# Antibody Fv design against a FlgM C-terminal domain-containing protein

The target was an anti-sigma-28 factor FlgM C-terminal domain-containing protein from Pseudomonadota: MAQQMGSGEIADLVHQMEQSEDDPRRCYALVKQRISEFRQSGYAIPDDLVRMERALMVECMQASQGR

The starting antibody Fv was: VH: EVQLVESGGGLVQPGGSLRLSCAASGFTFRNYSMNWVRQAPGKGLEWVSYIFKYGALEYYADSVKGRFTISRDNAKNSLYLQMNSLRAEDTAVYYCARLAKKSGSSYYFDHWGQGTLVTVSS VL: DIQLTQSPSSLSASVGDRVTITCQASQDKNGPPNWYQQKPGKAPKLLIYDTNKLYTGVPSRFSGSGSGTDFTFTISSLQPEDIATYYCQQHDYFPRTTFGGGTKVEIK

Predicted starting complex, target first:
Amino acid sequence: MAQQMGSGEIADLVHQMEQSEDDPRRCYALVKQRISEFRQSGYAIPDDLVRMERALMVECMQASQGR
Amino acid sequence: EVQLVESGGGLVQPGGSLRLSCAASGFTFRNYSMNWVRQAPGKGLEWVSYIFKYGALEYYADSVKGRFTISRDNAKNSLYLQMNSLRAEDTAVYYCARLAKKSGSSYYFDHWGQGTLVTVSS
Amino acid sequence: DIQLTQSPSSLSASVGDRVTITCQASQDKNGPPNWYQQKPGKAPKLLIYDTNKLYTGVPSRFSGSGSGTDFTFTISSLQPEDIATYYCQQHDYFPRTTFGGGTKVEIK
């Protein structure tokens, strides 16, 4: 049976990110992994995940540039 | 010492708008997710909104969804709440609250500002 | 969303009395509760987190217990400075959270 990803699935990811180290790269990796799992399973990628990926990518770029 | 100072409250008519600010100091603001919590006069505490430490993810109480927007500027150590289409039931003291770095199994607010009063009245 | 029912809504007790406040959740699927103290005209202050853990600097007369849907907050020996309203709090689906209705504690 195909499983739909709901707000509870995103809340679990946010829970994981809140417990991660204070390093945006760790959060970025978690989000990218989750997106990959959606793609492999054939589920639509939630808009919240897409937004999180983009914001974390920007945060990681700023951190690597000395910010 | 950790400090959170809210500002921007005042008297506004129904349908109006206000923007609240919360200035943070004494800690690395960008490492903490932040919340707004309100308290109507003589009433209890009501959670309003959450924003993730790096932005991008915002959650709202059903009572304010679509009308309020939480945001943050980590370079300015500031948290904001844009309140539009205000109603009489939005009258409250608004607190900003810091989500603690987790120690144990629960999430809790370890520091609160002193609050700013919003009064929505004809 | 969960509902948190605090009992009683208010109480009056003498200095030295043991005070007990209960918090009952409508569902048993949330994180452990926290307890906050709010003195008149002041912001809330964290006392207890994770059901029964004292936050730093909190006097040992405050304690918490419980499991499932039933949680208890206790002041073992009420002091004059404990006049306040006390709130339980629990997360529904993180980051959404709910507070109990509060318990006003007075000294008589």

The site spanned two helical stretches of the target and an acidic loop. Heavy Ser33 and Tyr50 hydrogen-bonded to target Glu18, heavy Asn31 and Lys101 engaged target Asp22, and heavy Tyr54 lay against target Pro24, Cys27, Leu56 and Glu59. Residues are numbered sequentially along each chain.

All structures and binding changes were computed by a predictive model, not measured.

## Heavy Ser33 to His

Heavy Ser33 to His was a predicted loss for binding relative to the start. Serine had hydrogen-bonded to target Glu18, whereas histidine rested against target Val14. Heavy Tyr50 also lost its bond to that glutamate, suggesting that the ring disturbed the arrangement around it.

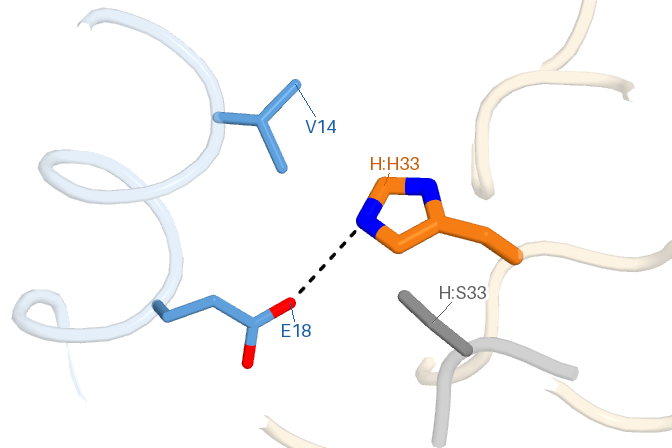
Heavy Ser33 (gray) to His (orange), with target Val14 and Glu18 (blue). Each close-up shows one of several predicted models, with close polar atoms joined by dashes; the discussion ignores those that don't recur across predictions.

## Heavy Phe52 to Tyr and Lys102 to Arg

The modeled complex suggested that heavy Phe52 to Tyr with Lys102 to Arg loosened binding. Tyrosine kept the packing against target Met17 and Glu18, and arginine stayed peripheral, but heavy Tyr54 lost contact with target Cys27. Neither change was tested alone.

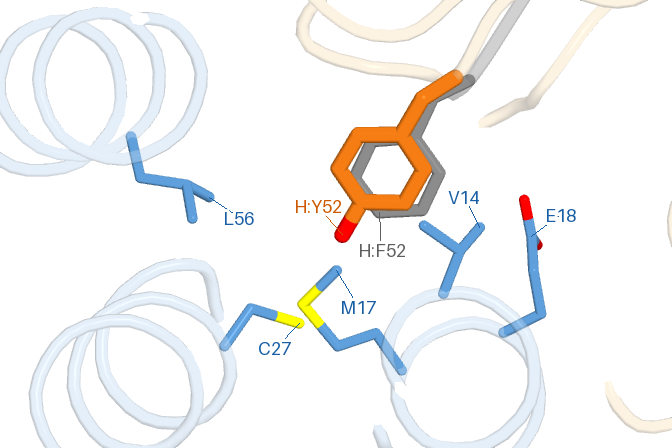
Heavy Phe52 to Tyr, with target Met17, Glu18 and Cys27.

## Heavy Tyr50 to Asn

With heavy Tyr50 to Asn, the predicted hold on the target loosened. The hydrogen bond to target Glu18 disappeared. Asparagine can donate such bonds too, but was probably too short to reach.

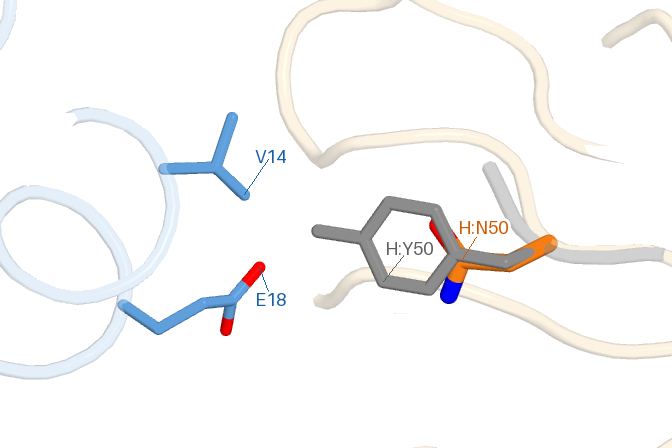
Heavy Tyr50 to Asn, with target Val14 and Glu18.

## Heavy Leu57 to Val and Tyr59 to Lys

Heavy Leu57 to Val with Tyr59 to Lys made little difference to predicted binding and was not kept. Valine preserved the hydrophobic contacts with target Val14 and Met52 but gave up Asp48. Heavy position 59 only grazed the target with either side chain.

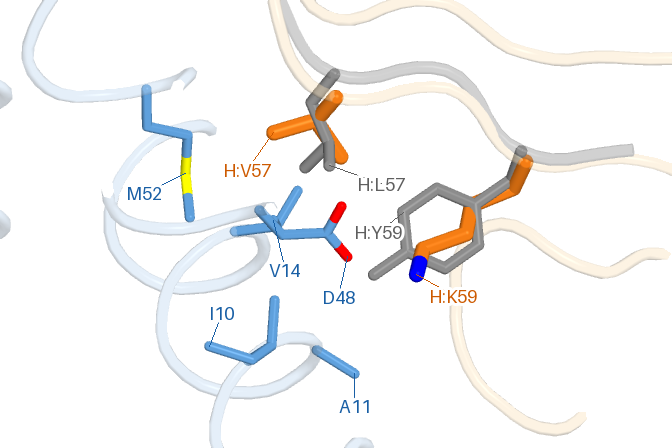
Heavy Leu57 to Val and Tyr59 to Lys, with target Val14, Asp48 and Met52.

## Heavy Tyr50 to Leu and Ala56 to Leu

Modeling suggested that heavy Tyr50 to Leu with Ala56 to Leu greatly weakened binding. No reliable pose emerged. Leucine cannot replace tyrosine's hydrogen bond to target Glu18, and extra bulk where alanine had met target Met52 may have added strain.

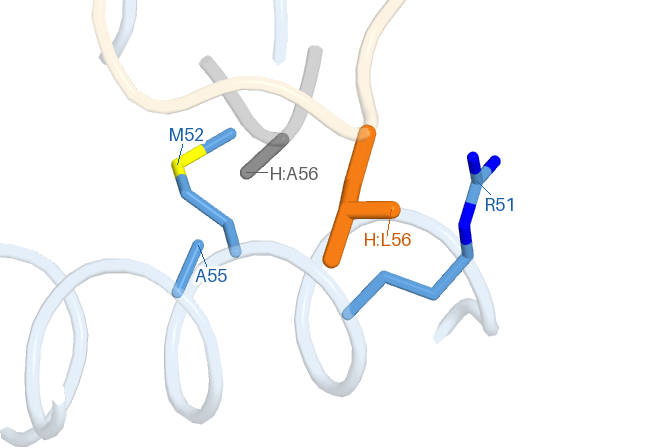
Heavy Ala56 to Leu, with target Arg51, Met52 and Ala55.

## Light Phe94 to Tyr

With light Phe94 to Tyr, the computed hold was essentially unchanged, and phenylalanine stayed. The original ring lay against target Val14 and Glu18, while tyrosine merely brushed target Ala11, so that packing apparently contributed little.

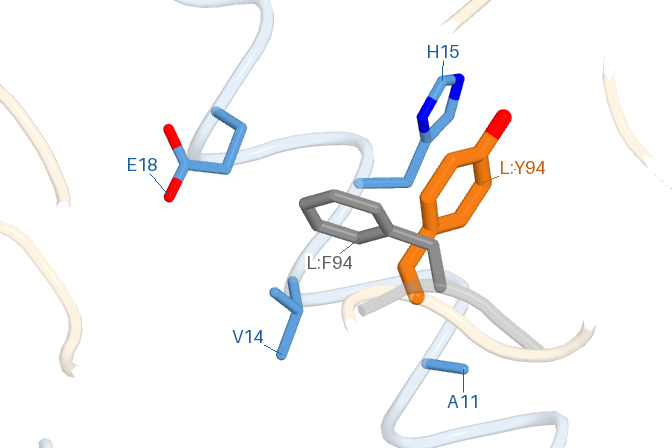
Light Phe94 to Tyr, with target Ala11, Val14 and Glu18.

## Heavy Asn31 to Gly and Ser33 to Ala

Heavy Asn31 to Gly with Ser33 to Ala was a loss for predicted binding. Their respective hydrogen bonds to target Asp22 and Glu18 vanished. Depriving these carboxylates of donors was the likely cost, though the two effects could not be separated.

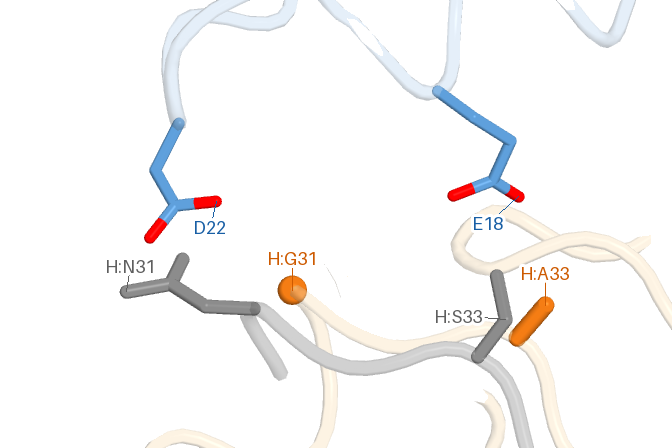
Heavy Asn31 to Gly and Ser33 to Ala, with target Glu18 and Asp22.

## Heavy Phe52 to Tyr and Ala56 to Arg

The model indicated that heavy Phe52 to Tyr with Ala56 to Arg loosened binding sharply. Arginine traded alanine's contact with target Met52 for Arg51 and Ala55, and heavy Tyr54 again lost target Cys27. Despite a new backbone hydrogen bond to target Arg51, a bulky positive side chain beside that arginine may have been unfavorable.

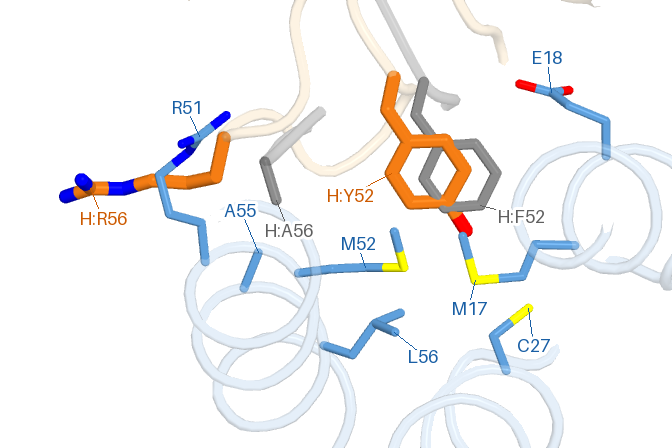
Heavy Phe52 to Tyr and Ala56 to Arg, with target Met17, Glu18, Arg51 and Ala55.

## Light Pro95 to Leu

With light Pro95 to Leu, the predicted hold tightened, and this became the running best. Proline had made no consistent contact, whereas leucine settled against target His15. Hydrogen bonds appeared from light Tyr93 to target Asp12 and from the heavy Gly104 backbone to target Gln19, while light Phe94 left target Val14 and Glu18. Removing the rigid proline may have let the loop reseat.

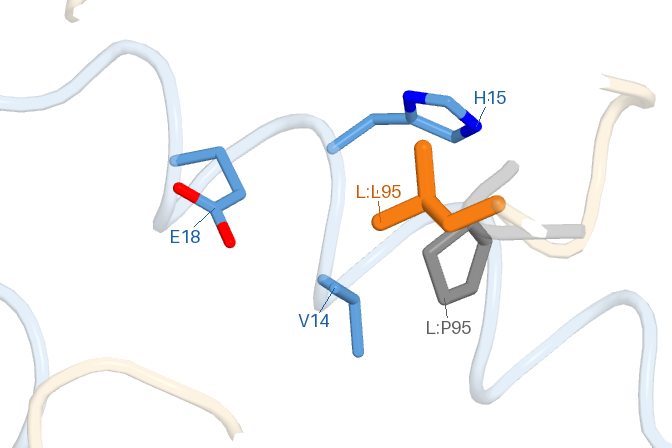
Light Pro95 to Leu, with target Val14, His15 and Glu18.

## Heavy Lys101 to Trp

Heavy Lys101 to Trp was roughly neutral for predicted binding and was not kept. A salt bridge to target Asp22 gave way to packing against target Gln19, and light Leu95 gained contact with target Glu18, apparently an even exchange.

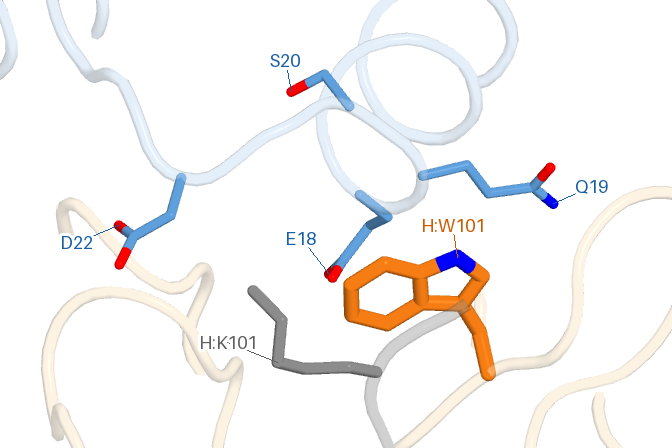
Heavy Lys101 to Trp, with target Glu18, Gln19 and Asp22.

## Heavy Ser33 to Asp, Tyr50 to Phe and Leu99 to Met; light Leu95 to Ser

The modeled complex suggested that heavy Ser33 to Asp, Tyr50 to Phe and Leu99 to Met, with light Leu95 to Ser, greatly loosened binding. Target Glu18 lost both hydroxyl partners and faced a negative aspartate, a probable repulsion. Light Ser95 gave up target His15, and heavy Met99 found no lasting contact. No single change could be blamed.

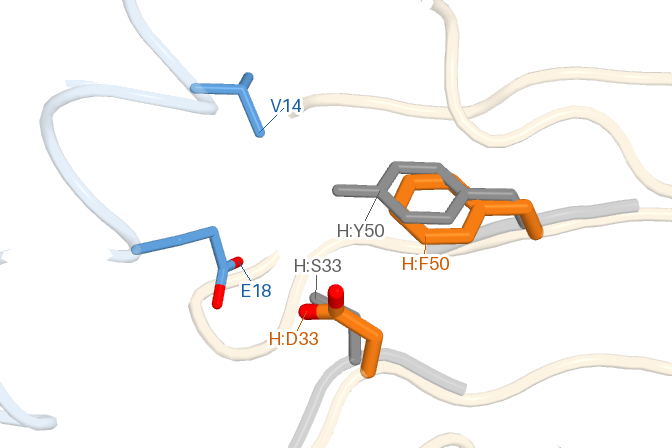
Heavy Ser33 to Asp and Tyr50 to Phe, with target Val14 and Glu18.

## Heavy Arg30 to Lys, Ser33 to Gly, Tyr54 to Trp and Glu58 to Met

With heavy Arg30 to Lys, Ser33 to Gly, Tyr54 to Trp and Glu58 to Met, the predicted hold became far weaker. In the running best, heavy Arg30 and Glu58 formed salt bridges with target Glu59 and Arg51. The variant could not be placed reliably, leaving the cause uncertain, although glycine necessarily removed a hydroxyl partner of target Glu18.

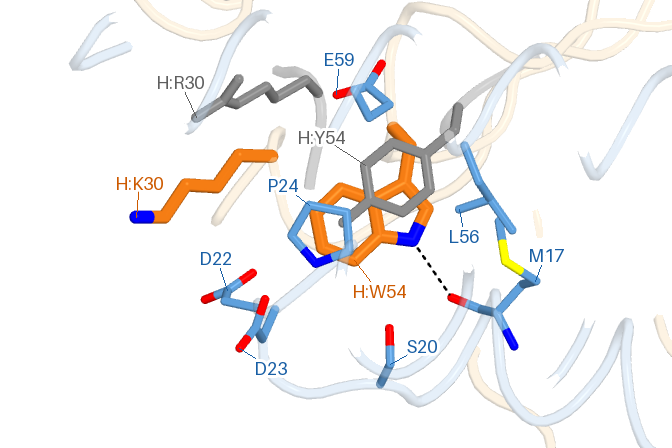
Heavy Tyr54 to Trp and Arg30 to Lys, with target Pro24, Leu56 and Glu59.

## Heavy Tyr50 to Val, Tyr54 to Phe, Ala56 to Gly and Lys102 to Asn

Heavy Tyr50 to Val, Tyr54 to Phe, Ala56 to Gly and Lys102 to Asn together were a large predicted loss. Phenylalanine preserved the ring's packing, and asparagine gained a backbone bond to target Gln19. However, valine could not bond to target Glu18, glycine left target Arg51 and Met52, and heavy Asn31 lost its bond to target Asp22. The earlier result at heavy position 50 made valine a plausible contributor.

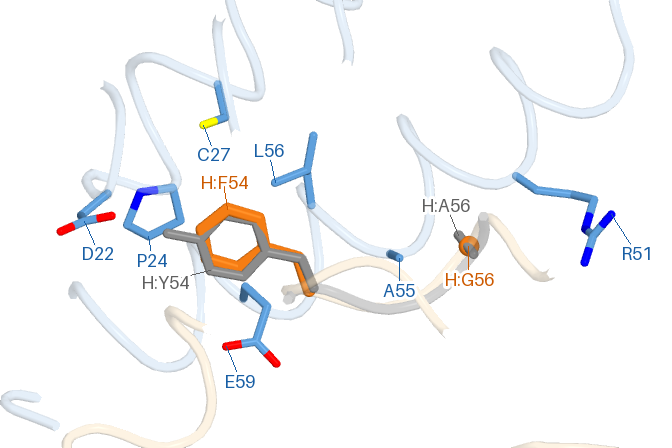
Heavy Tyr54 to Phe and Ala56 to Gly, with target Pro24, Cys27, Arg51 and Ala55.

## Heavy Ala56 to Gly and Lys101 to Trp

Modeling suggested that heavy Ala56 to Gly with Lys101 to Trp tightened binding, and both were carried forward. Glycine shed alanine's packing but kept the backbone bond to target Arg51, while heavy Phe52 reached target Met52. Tryptophan lay against target Gln19 and bonded to the target Glu18 backbone. Since tryptophan alone had been neutral, glycine apparently mattered, by itself or in partnership, perhaps by allowing a closer fit.

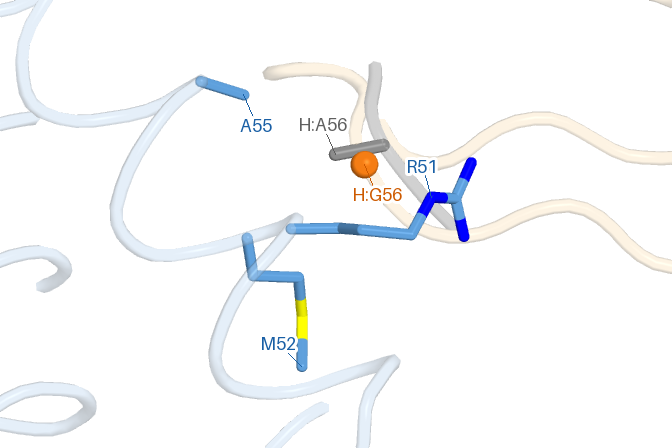
Heavy Ala56 to Gly, with target Arg51, Met52 and Ala55.

## Heavy Leu57 to Val, Tyr59 to Phe and Ser106 to Gly; light Pro33 to Ser

With heavy Leu57 to Val, Tyr59 to Phe and Ser106 to Gly, plus light Pro33 to Ser, the predicted hold tightened, and all were kept. Valine still met target Val14 and Met52, phenylalanine skimmed target Ile10, and the others made no stable contact, which did not explain the gain. An indirect effect was possible, as heavy Tyr54 gained a hydrogen bond to the target Asp23 backbone.

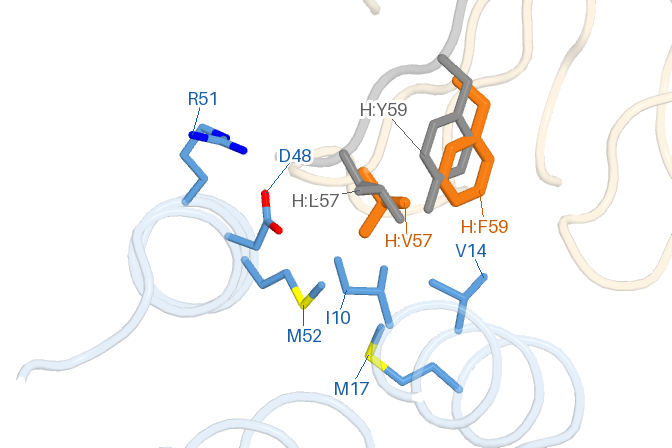
Heavy Leu57 to Val and Tyr59 to Phe, with target Ile10, Val14 and Met52.

## Heavy Tyr50 to Val and Tyr54 to Ala

Heavy Tyr50 to Val with Tyr54 to Ala was a large loss for predicted binding. The model found no dependable pose, probably because the pair removed both a donor to target Glu18 and the ring spanning target Asp23, Pro24, Cys27, Leu56 and Glu59.

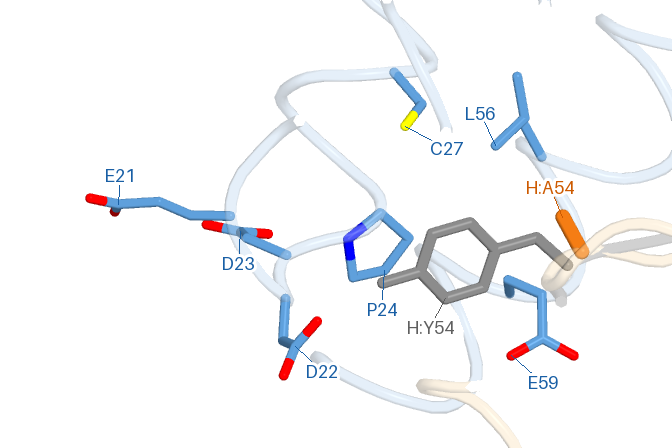
Heavy Tyr54 to Ala, laid onto the earlier design's pose, with target Asp23, Pro24, Cys27, Leu56 and Glu59.

## Heavy Tyr54 to Trp

The modeled complex suggested that heavy Tyr54 to Trp greatly loosened binding versus the running best. Tryptophan still met target Pro24, Leu56 and Glu59, but lost Cys27 and the Asp23 backbone bond. Heavy Asn31 and Asn74 also lost their bonds to target Asp22 and Glu59, suggesting that the larger ring displaced its surroundings.

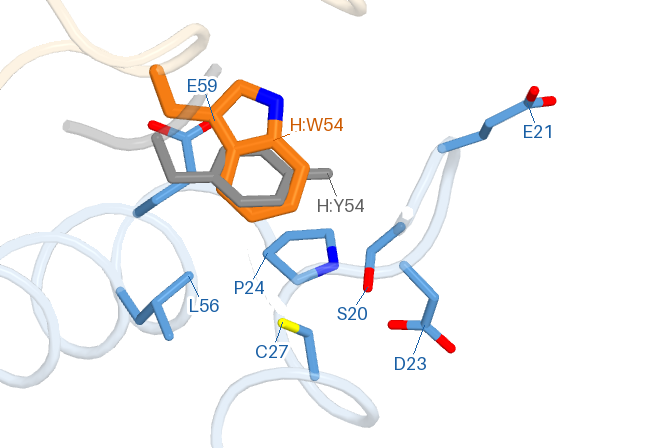
Heavy Tyr54 to Trp, with target Asp23, Pro24, Cys27 and Glu59.

## Light Phe94 to Met

With light Phe94 to Met, the predicted hold stayed about the same, and the change was not kept. Both side chains rested against target Ser7 and Ala11, so an aromatic ring seemed unnecessary there.

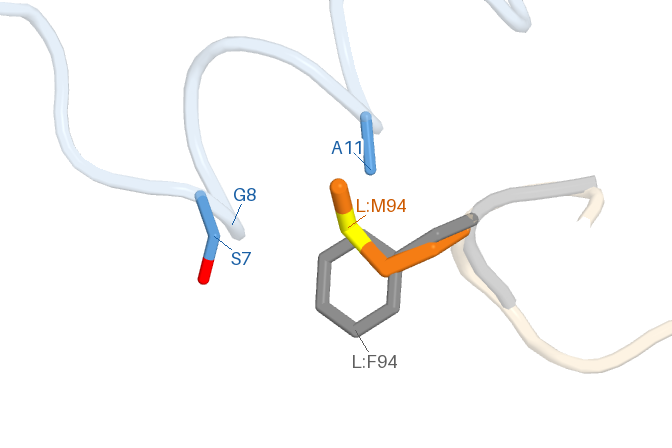
Light Phe94 to Met, with target Ser7, Gly8 and Ala11.

## Final design

The overall best combined heavy Ala56 to Gly, Leu57 to Val, Tyr59 to Phe, Lys101 to Trp and Ser106 to Gly with light Pro33 to Ser and Pro95 to Leu. Its predicted binding was far better than the start's, with a confidently modeled interface.

Its sequence was: VH: EVQLVESGGGLVQPGGSLRLSCAASGFTFRNYSMNWVRQAPGKGLEWVSYIFKYGGVEFYADSVKGRFTISRDNAKNSLYLQMNSLRAEDTAVYYCARLAWKSGSGYYFDHWGQGTLVTVSS VL: DIQLTQSPSSLSASVGDRVTITCQASQDKNGPSNWYQQKPGKAPKLLIYDTNKLYTGVPSRFSGSGSGTDFTFTISSLQPEDIATYYCQQHDYFLRTTFGGGTKVEIK

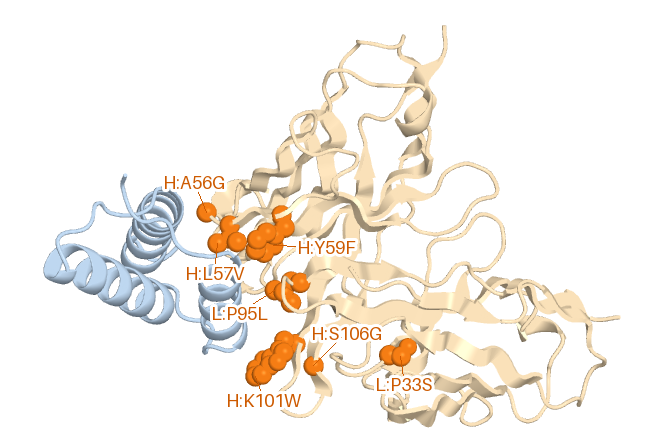
The final complex, with the target pale blue, the binder pale orange and side chains differing from the start as orange spheres.

## What the predictions favored

The predictions favored hydrogen-bond donors facing the target's acids: heavy Ser33 and Tyr50 at target Glu18, and probably heavy Asn31 at target Asp22. They favored well-fitted rings, with heavy Phe52 against target Met17 and Glu18, and heavy Tyr54 among target Pro24, Cys27 and Leu56. Light Leu95 suited target His15, and heavy Gly56 helped when paired with Trp101. Heavy position 57 accepted leucine or valine against target Val14 and Met52, while light position 94 tolerated tyrosine or methionine.

They disfavored removing donors or adding negative charge near target Glu18, and enlarging heavy Tyr54 to tryptophan. Bulk or positive charge at heavy position 56 and tyrosine at heavy position 52 also looked unfavorable, though these were tested only alongside other changes.